# Mutating a minibinder against S-adenosylmethionine decarboxylase

The target is the S-adenosylmethionine decarboxylase proenzyme from the Microgenomates group.

Target sequence: MTSTLIINQFAALIKLDKNFPENLSRLKEKGDAIIEKLGLTVVGQNHFEFTPQGITLAYILSQSHLVLHTWPELNVLHVDLMTCVPLEKDKVEGILRQVFVEEKIVEFNFKEV

Starting binder sequence: SKKKKITEDQLMALMGAYLAGPEAFKDAAKELVKEGNMTQEELDKIDFNDPESVFKFFGEQLKKLLQ

Folding the sequences together gives this model.
Amino acid sequence: MTSTLIINQFAALIKLDKNFPENLSRLKEKGDAIIEKLGLTVVGQNHFEFTPQGITLAYILSQSHLVLHTWPELNVLHVDLMTCVPLEKDKVEGILRQVFVEEKIVEFNFKEV
Amino acid sequence: SKKKKITEDQLMALMGAYLAGPEAFKDAAKELVKEGNMTQEELDKIDFNDPESVFKFFGEQLKKLLQ
Repeated sequence: MTSTLIINQFAALIKLDKNFPENLSRLKEKGDAIIEKLGLTVVGQNHFEFTPQGITLAYILSQSHLVLHTWPELNVLHVDLMTCVPLEKDKVEGILRQVFVEEKIVEFNFKEV
Repeated sequence: SKKKKITEDQLMALMGAYLAGPEAFKDAAKELVKEGNMTQEELDKIDFNDPESVFKFFGEQLKKLLQ
């Protein structure tokens, strides 16, 4: 068997009803929660804050990355998770739903890419 | 409606291509023009090397999807 590098990639578009994490501190809390629940290790992170609003927050993980994009004016965020660690789609979906439970998810489009 | 637009799945794919780099993003966007999901005019407005331009484009497409 050719040793296949298994890359698991998941993406979600999530619309929230309230308490959108519109600043960097709130968004980092969500990203940190996702990573903790997945059991992954942060190696680095960076961000960019758009004018007048919106953030890209990127986590470099020890065999993965997690990137969050926000559009507070639409109450929408995007999650991109790419990992070489085997993760089940249902587990990832459950974690994302749990992390955003207090914000009341209105729409949730989730795909394993 | 008979009007084609970028679907949610296609938009998510564009977001993934953007993370791979501006050439991957440009190629993915060109395919959407060929397929009729995006106009050439929309494509021409995007500065593929300017994150602000790309982020604005994504916001505009998301707004259309959420109407």

All structures and changes in binding described here are computed predictions, not laboratory measurements.

## Round 1: M15K

What happens when the starting design takes M15K in helix 1?

The mutant is predicted to bind far worse, so the starting sequence remains the working design. M15 rests against the target's L13, W71 and H78, whereas the lysine version cannot be placed on the target reliably. This largely nonpolar patch probably offers too little compensation for burying a charge.

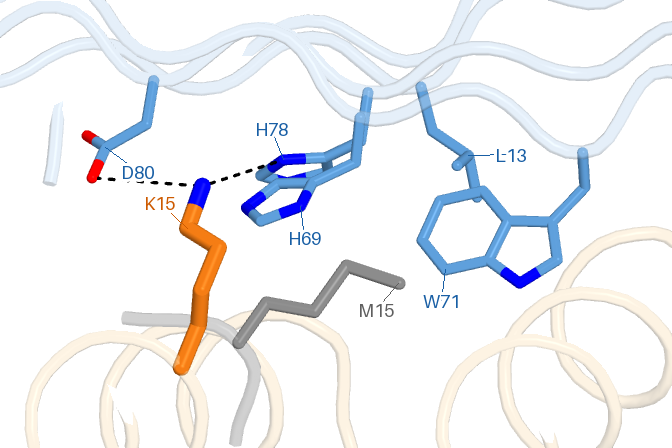
M15K beside target L13, W71 and H78, with the old side chain gray, the new one orange and target residues blue. Here and below, any dashes link polar atoms that lie close in one sampled model; the text follows the consensus of the predictions, so the two can differ.

## Round 2: F55H

How does the design respond to F55H in helix 4?

It is predicted to bind better and becomes the working design. Like phenylalanine, histidine touches target F50 and W71 and has a backbone hydrogen bond to W71. It gives up contact with target G54, but its ring nitrogens add hydrogen bonds to W71 and the backbone of T70. Binder E52 also gains a hydrogen bond to the target's T51 backbone. The site appears to suit a ring that can both pack and satisfy polar groups.

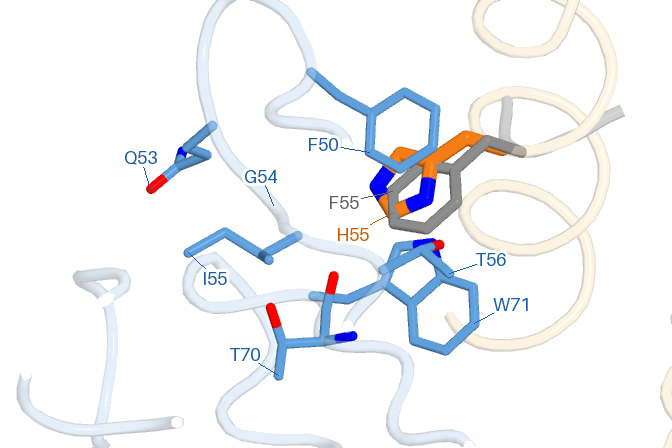
F55H with target F50, G54, T70 and W71.

## Round 3: L19F and E52Q

What follows from pairing L19F in helix 1 with E52Q in helix 4?

Predicted binding is about the same, and the pair is set aside. L19 touches target V67 and D80, while phenylalanine keeps only V67. Q52 preserves glutamate's contact with target F50 and its hydrogen bond to the T51 backbone, and adds packing against T51. The mutations may each matter little, or their effects may cancel.

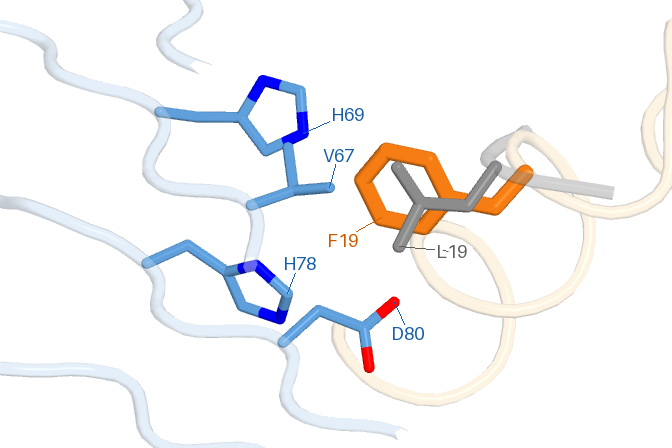
L19F with target V67, H69, H78 and D80.

## Round 4: E8L and D9N

What is the effect of removing negative charge from helix 1 through E8L and D9N?

There is little change in predicted binding, so neither is kept. Leucine still lies against target L13 and N109, although it cannot make glutamate's hydrogen bond to N109. Asparagine loses the salt bridge to target K111 and only grazes it. These polar links seem dispensable, unless leucine's greater hydrophobicity makes up for them.

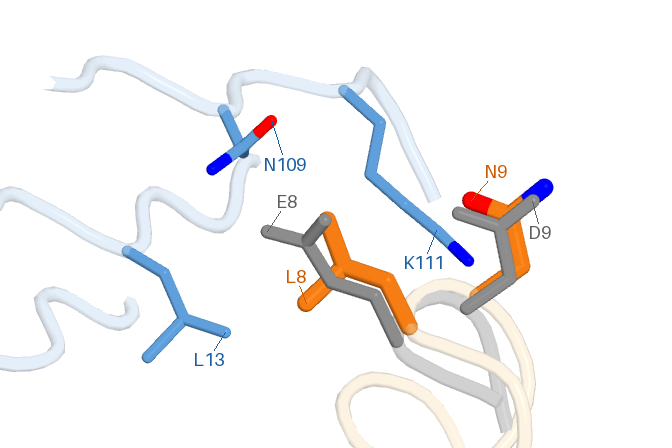
E8L and D9N with target L13, N109 and K111.

## Round 5: H55A

How does trimming a helix 4 side chain with H55A turn out?

This variant is predicted to bind far worse, and H55 stays. No dependable model of the complex emerges. A methyl group cannot reproduce histidine's packing against target F50 and W71 or its side-chain hydrogen bonds to T70 and W71, which suggests that position 55 anchors the binder.

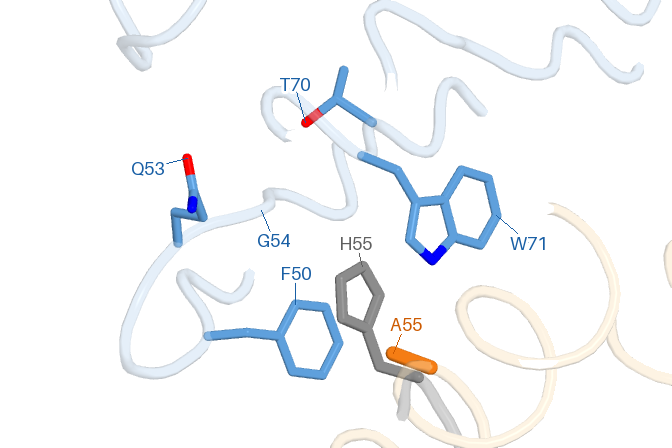
H55A with target F50, T70 and W71.

## Round 6: A13D and E52Q

What if A13D in helix 1 accompanies E52Q in helix 4?

The pair is predicted to bind better, and both mutations enter the working design. A13 has no lasting contact with the target, but aspartate forms a salt bridge to target K111. Q52 again adds packing against target T51 while holding the hydrogen bond to its backbone. Comparison with round 3 points toward the new salt bridge as the cause, though neither mutation is tested alone.

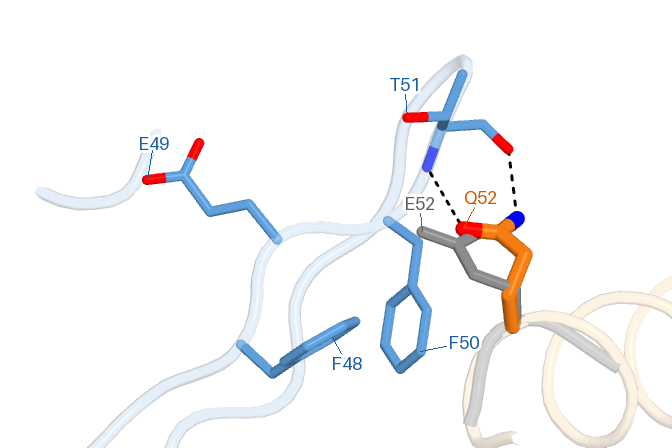
E52Q with target F48, E49, F50 and T51.

## Round 7: Q52F

What does placing an aromatic ring in helix 4 with Q52F do?

The result is predicted to bind far worse, so glutamine is retained. Phenylalanine meets target F48 and F50 but leaves T51, and it cannot hydrogen-bond to that residue's backbone. Elsewhere, binder H55 loses its hydrogen bond to target T70, while binder L66 picks up target L74. Both glutamate and glutamine engage the T51 backbone, so a polar tip seems more useful here than added hydrophobic surface.

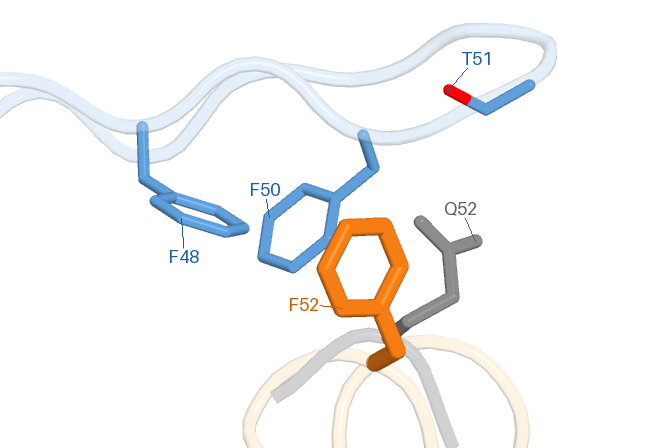
Q52F with target F48, F50 and T51.

## Round 8: D9T and H55F

How does D9T in helix 1 fare alongside the reversion H55F in helix 4?

The combination is predicted to bind far worse and is dropped. Position 9 only brushes target K111, both before and after. F55 regains target G54 but lacks histidine's side-chain hydrogen bonds to T70 and W71. Given round 2, the reversion is the likelier cause, although D9T may contribute.

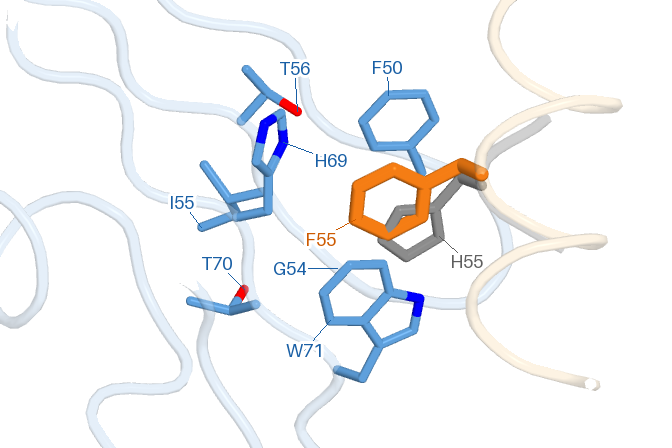
H55F with target F50, G54, T70 and W71.

## Round 9: D9Y and L66I

What comes of D9Y in helix 1 together with L66I at the end of helix 4?

This version is predicted to bind worse, leaving the working design unchanged. Tyrosine leans on target K111, which aspartate hardly reaches in the current model. Position 66 shifts from target V76 to L74, and binder E8 stops packing against target N109. The bulky ring or isoleucine's branching near the backbone might disturb the fit, but their effects cannot be separated.

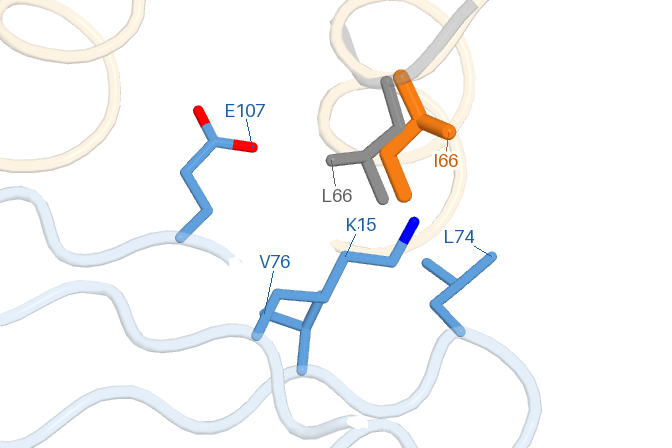
L66I with target K15, L74, V76 and E107.

## Round 10: E8M and Y18S

Where do E8M and Y18S, both in helix 1, leave the design?

It is predicted to bind better, and both are carried forward. Methionine keeps glutamate's contacts with target L13 and N109, without the hydrogen bond to N109. Neither tyrosine nor serine at position 18 touches the target consistently. An uncharged chain may sit more comfortably beside L13, yet the pair containing E8L made no difference in round 4, so the contacts leave this gain unexplained.

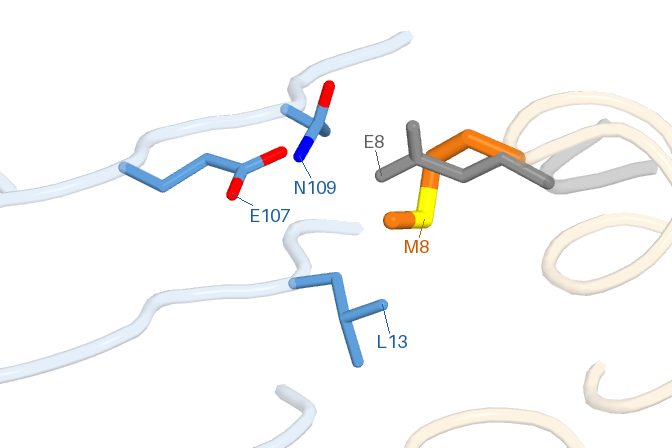
E8M with target L13, E107 and N109.

## Round 11: F58H and L62I

What happens when helix 4 receives both F58H and L62I?

Modelled binding holds roughly level, and the working design keeps F58 and L62. Histidine, like phenylalanine, lies against target W71. Isoleucine retains leucine's contacts with target L13, W71 and V76 and adds L74, while binder M12 slips off L13. A ring at 58 and an aliphatic chain at 62 apparently preserve what this patch needs.

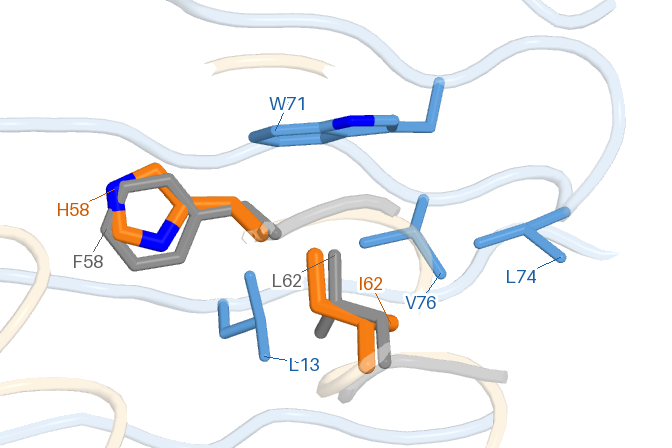
L62I and F58H with target L13, W71, L74 and V76.

## Round 12: L19F and K63R

How does the binder do with L19F in helix 1 and K63R in helix 4?

It is predicted to bind about as well as before, and neither mutation is adopted. Position 19 trades target D80 for H69 and H78. Arginine keeps lysine's positive charge and its contact with target L74. Together with round 3, this suggests that position 19 has room for a ring but gains little from one.

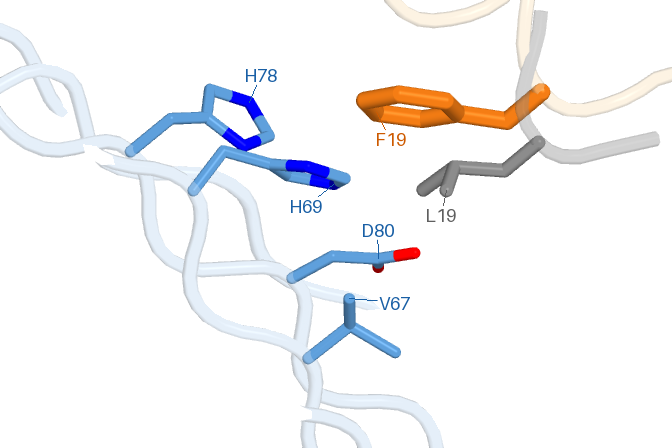
L19F with target V67, H69, H78 and D80.

## Round 13: F58A

What does F58A in helix 4 do on its own?

The alanine variant is predicted to bind worse, so F58 remains. Either residue touches target W71, but a methyl group can cover much less of tryptophan's broad ring system. The extent of the contact probably matters, which also fits the tolerance of histidine in round 11.

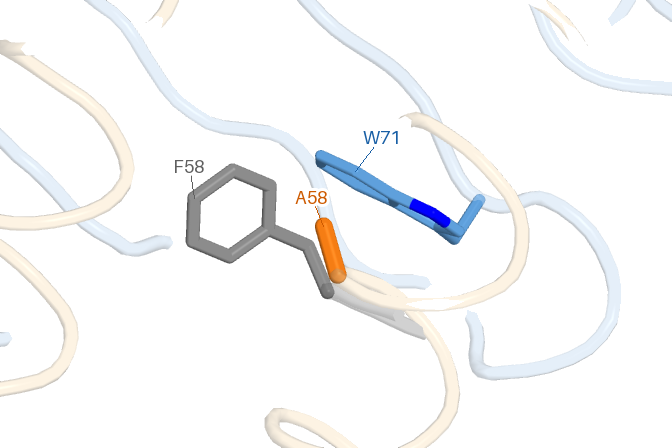
F58A with target W71.

## Round 14: D13E and L66F

What results from enlarging side chains with D13E in helix 1 and L66F in helix 4?

Predicted binding hardly moves, and the pair is not taken up. Glutamate maintains aspartate's salt bridge to target K111, so either length of acid seems to serve. Phenylalanine settles against target K15, V76 and E107, which leucine now only skims. Fuller contact in a model does not always bring a predicted gain.

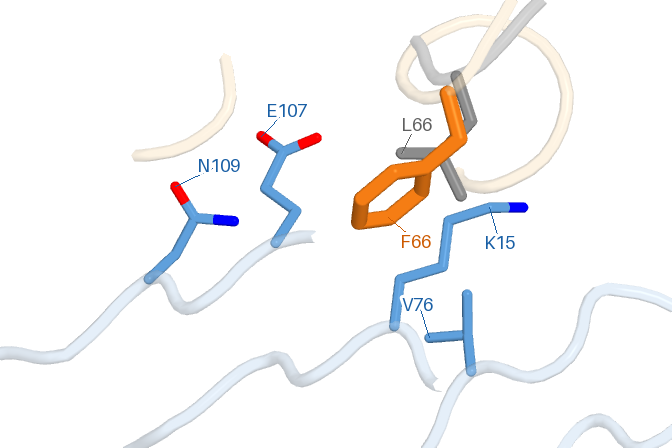
L66F with target K15, V76, E107 and N109.

## Round 15: P51E and L66M

How do P51E and L66M, at opposite ends of helix 4, affect the design?

With both, it is predicted to bind better and becomes the working design. Glutamate touches target F50, as proline does. Methionine replaces leucine's glancing contacts with packing against target L13, V76 and E107, plus a backbone hydrogen bond to K15. The gain comes even though binder M8 leaves target L13 and binder H55 loses its hydrogen bond to target T70. Methionine's flexibility may help it fit against these strands, but P51E could share the credit.

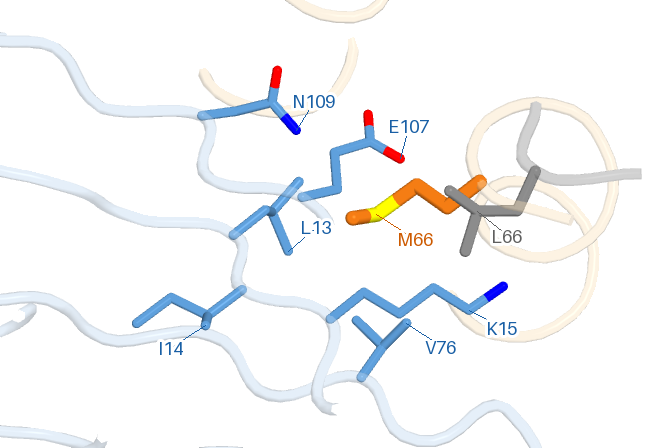
L66M with target L13, K15, V76 and E107.

## Round 16: D9H and F58Y

What is the outcome of D9H in helix 1 combined with F58Y in helix 4?

The mutant is predicted to bind worse and is discarded. In the working design D9 again forms a salt bridge with target K111, which histidine replaces with a hydrogen bond. Tyrosine stays against target W71 but brings a hydroxyl group to a nonpolar contact. The lost charge pairing, the added polarity or both could be responsible.

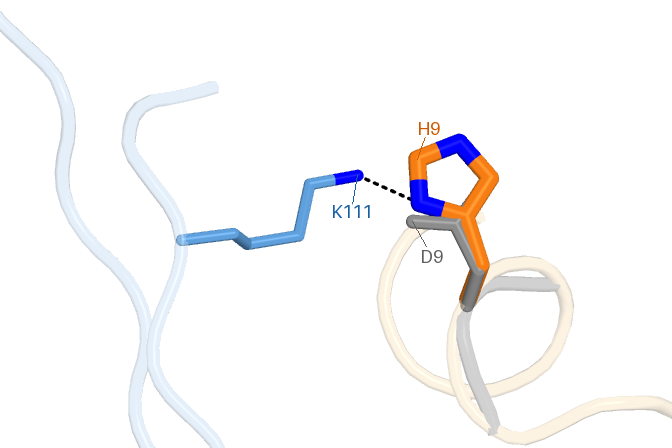
D9H with target K111.

## Round 17: E51I and L62R

What if helix 4 carries E51I and L62R?

The design is then predicted to bind far worse, and neither mutation survives. Isoleucine touches target F48 as well as F50. Arginine reaches target L74 and forms a salt bridge with E107, but abandons W71. Among other shifts, binder M66 loses target L13 and its hydrogen bond to K15, while binder H55 recovers its bond to target T70. A charge amid the hydrophobic residues around position 62 plausibly costs more than the salt bridge returns, though E51I is not ruled out.

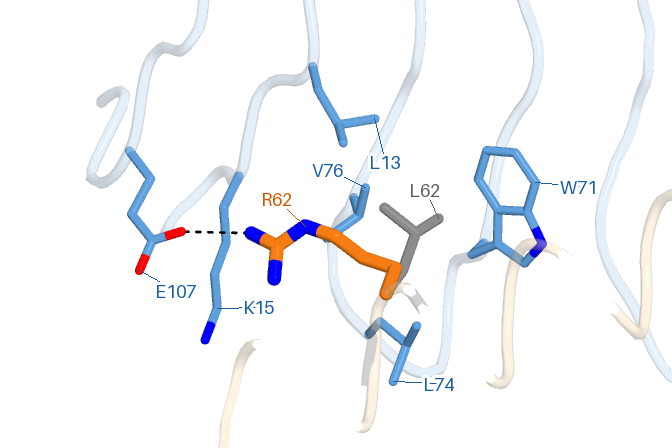
L62R with target L13, W71, L74, V76 and E107.

## Round 18: M15V and F58R

How do M15V in helix 1 and F58R in helix 4 play out?

This variant is predicted to bind far worse, so the working design stands. The shorter valine keeps target H78 but loses L13 and W71. Arginine still touches W71, with a charged chain in place of a ring. Binder L11 moves onto target L13, and binder E51 comes away from target F50. Either mutation may weaken the packing around W71, in line with the sensitivity of these positions in rounds 1 and 13.

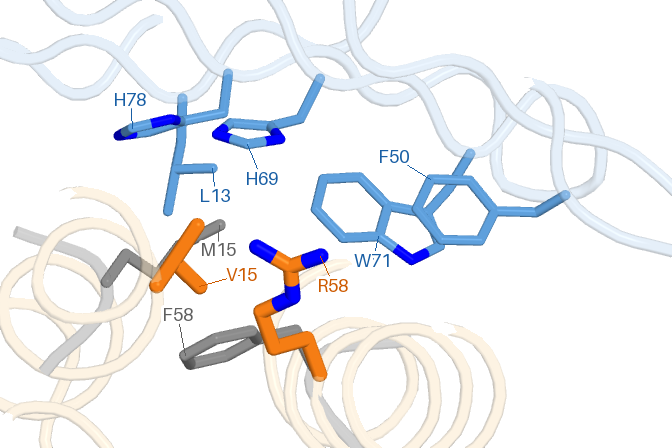
M15V and F58R with target L13, F50, W71 and H78.

## What this target wants from a binder

The best design overall is the one from round 15, which is predicted to bind far better than the start and has a confidently modelled interface. It carries E8M, A13D, Y18S, P51E, E52Q, F55H and L66M.

Final binder sequence: SKKKKITMDQLMDLMGASLAGPEAFKDAAKELVKEGNMTQEELDKIDFNDEQSVHKFFGEQLKKLMQ

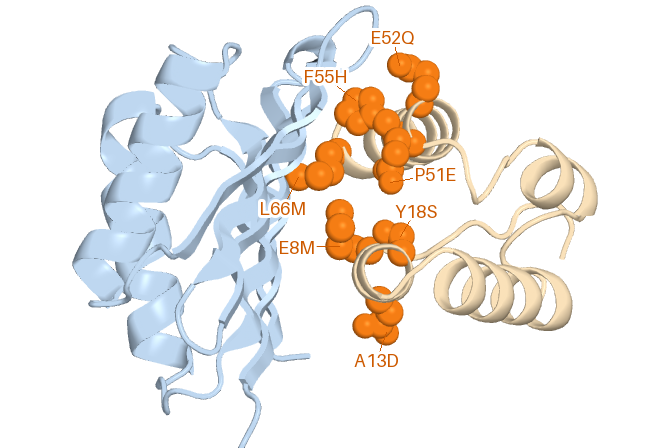
The final complex, with the target pale blue, the binder pale orange and side chains that differ from the start as orange spheres.

The predictions favor a hydrophobic core over target L13, W71 and V76. The binder supplies it with a long nonpolar chain at 15, a ring such as phenylalanine at 58 and an aliphatic residue at 62. Binder M12, which is never varied, covers neighboring strand residues. Methionines at 8 and 66 belong to favorable pairs, though neither is tested alone.

Beside that core, the predictions favor well-placed polar groups. Histidine at 55 both packs against and hydrogen-bonds to target W71, and glutamine at 52 reaches the backbone of target T51. Acidic residues at 9 and 13 pair with target K111, although the charge at 9 is not always needed. Binder positions 19 and 63 appear to tolerate the similar residues tried there.

The changes to avoid, according to the predictions, are lysine at 15, alanine at 55 or 58, and phenylalanine in place of the hydrogen-bonding side chain at 52 or 55. Valine at 15 and arginine at 58 or 62 also look unfavorable, though that evidence comes only from paired mutations.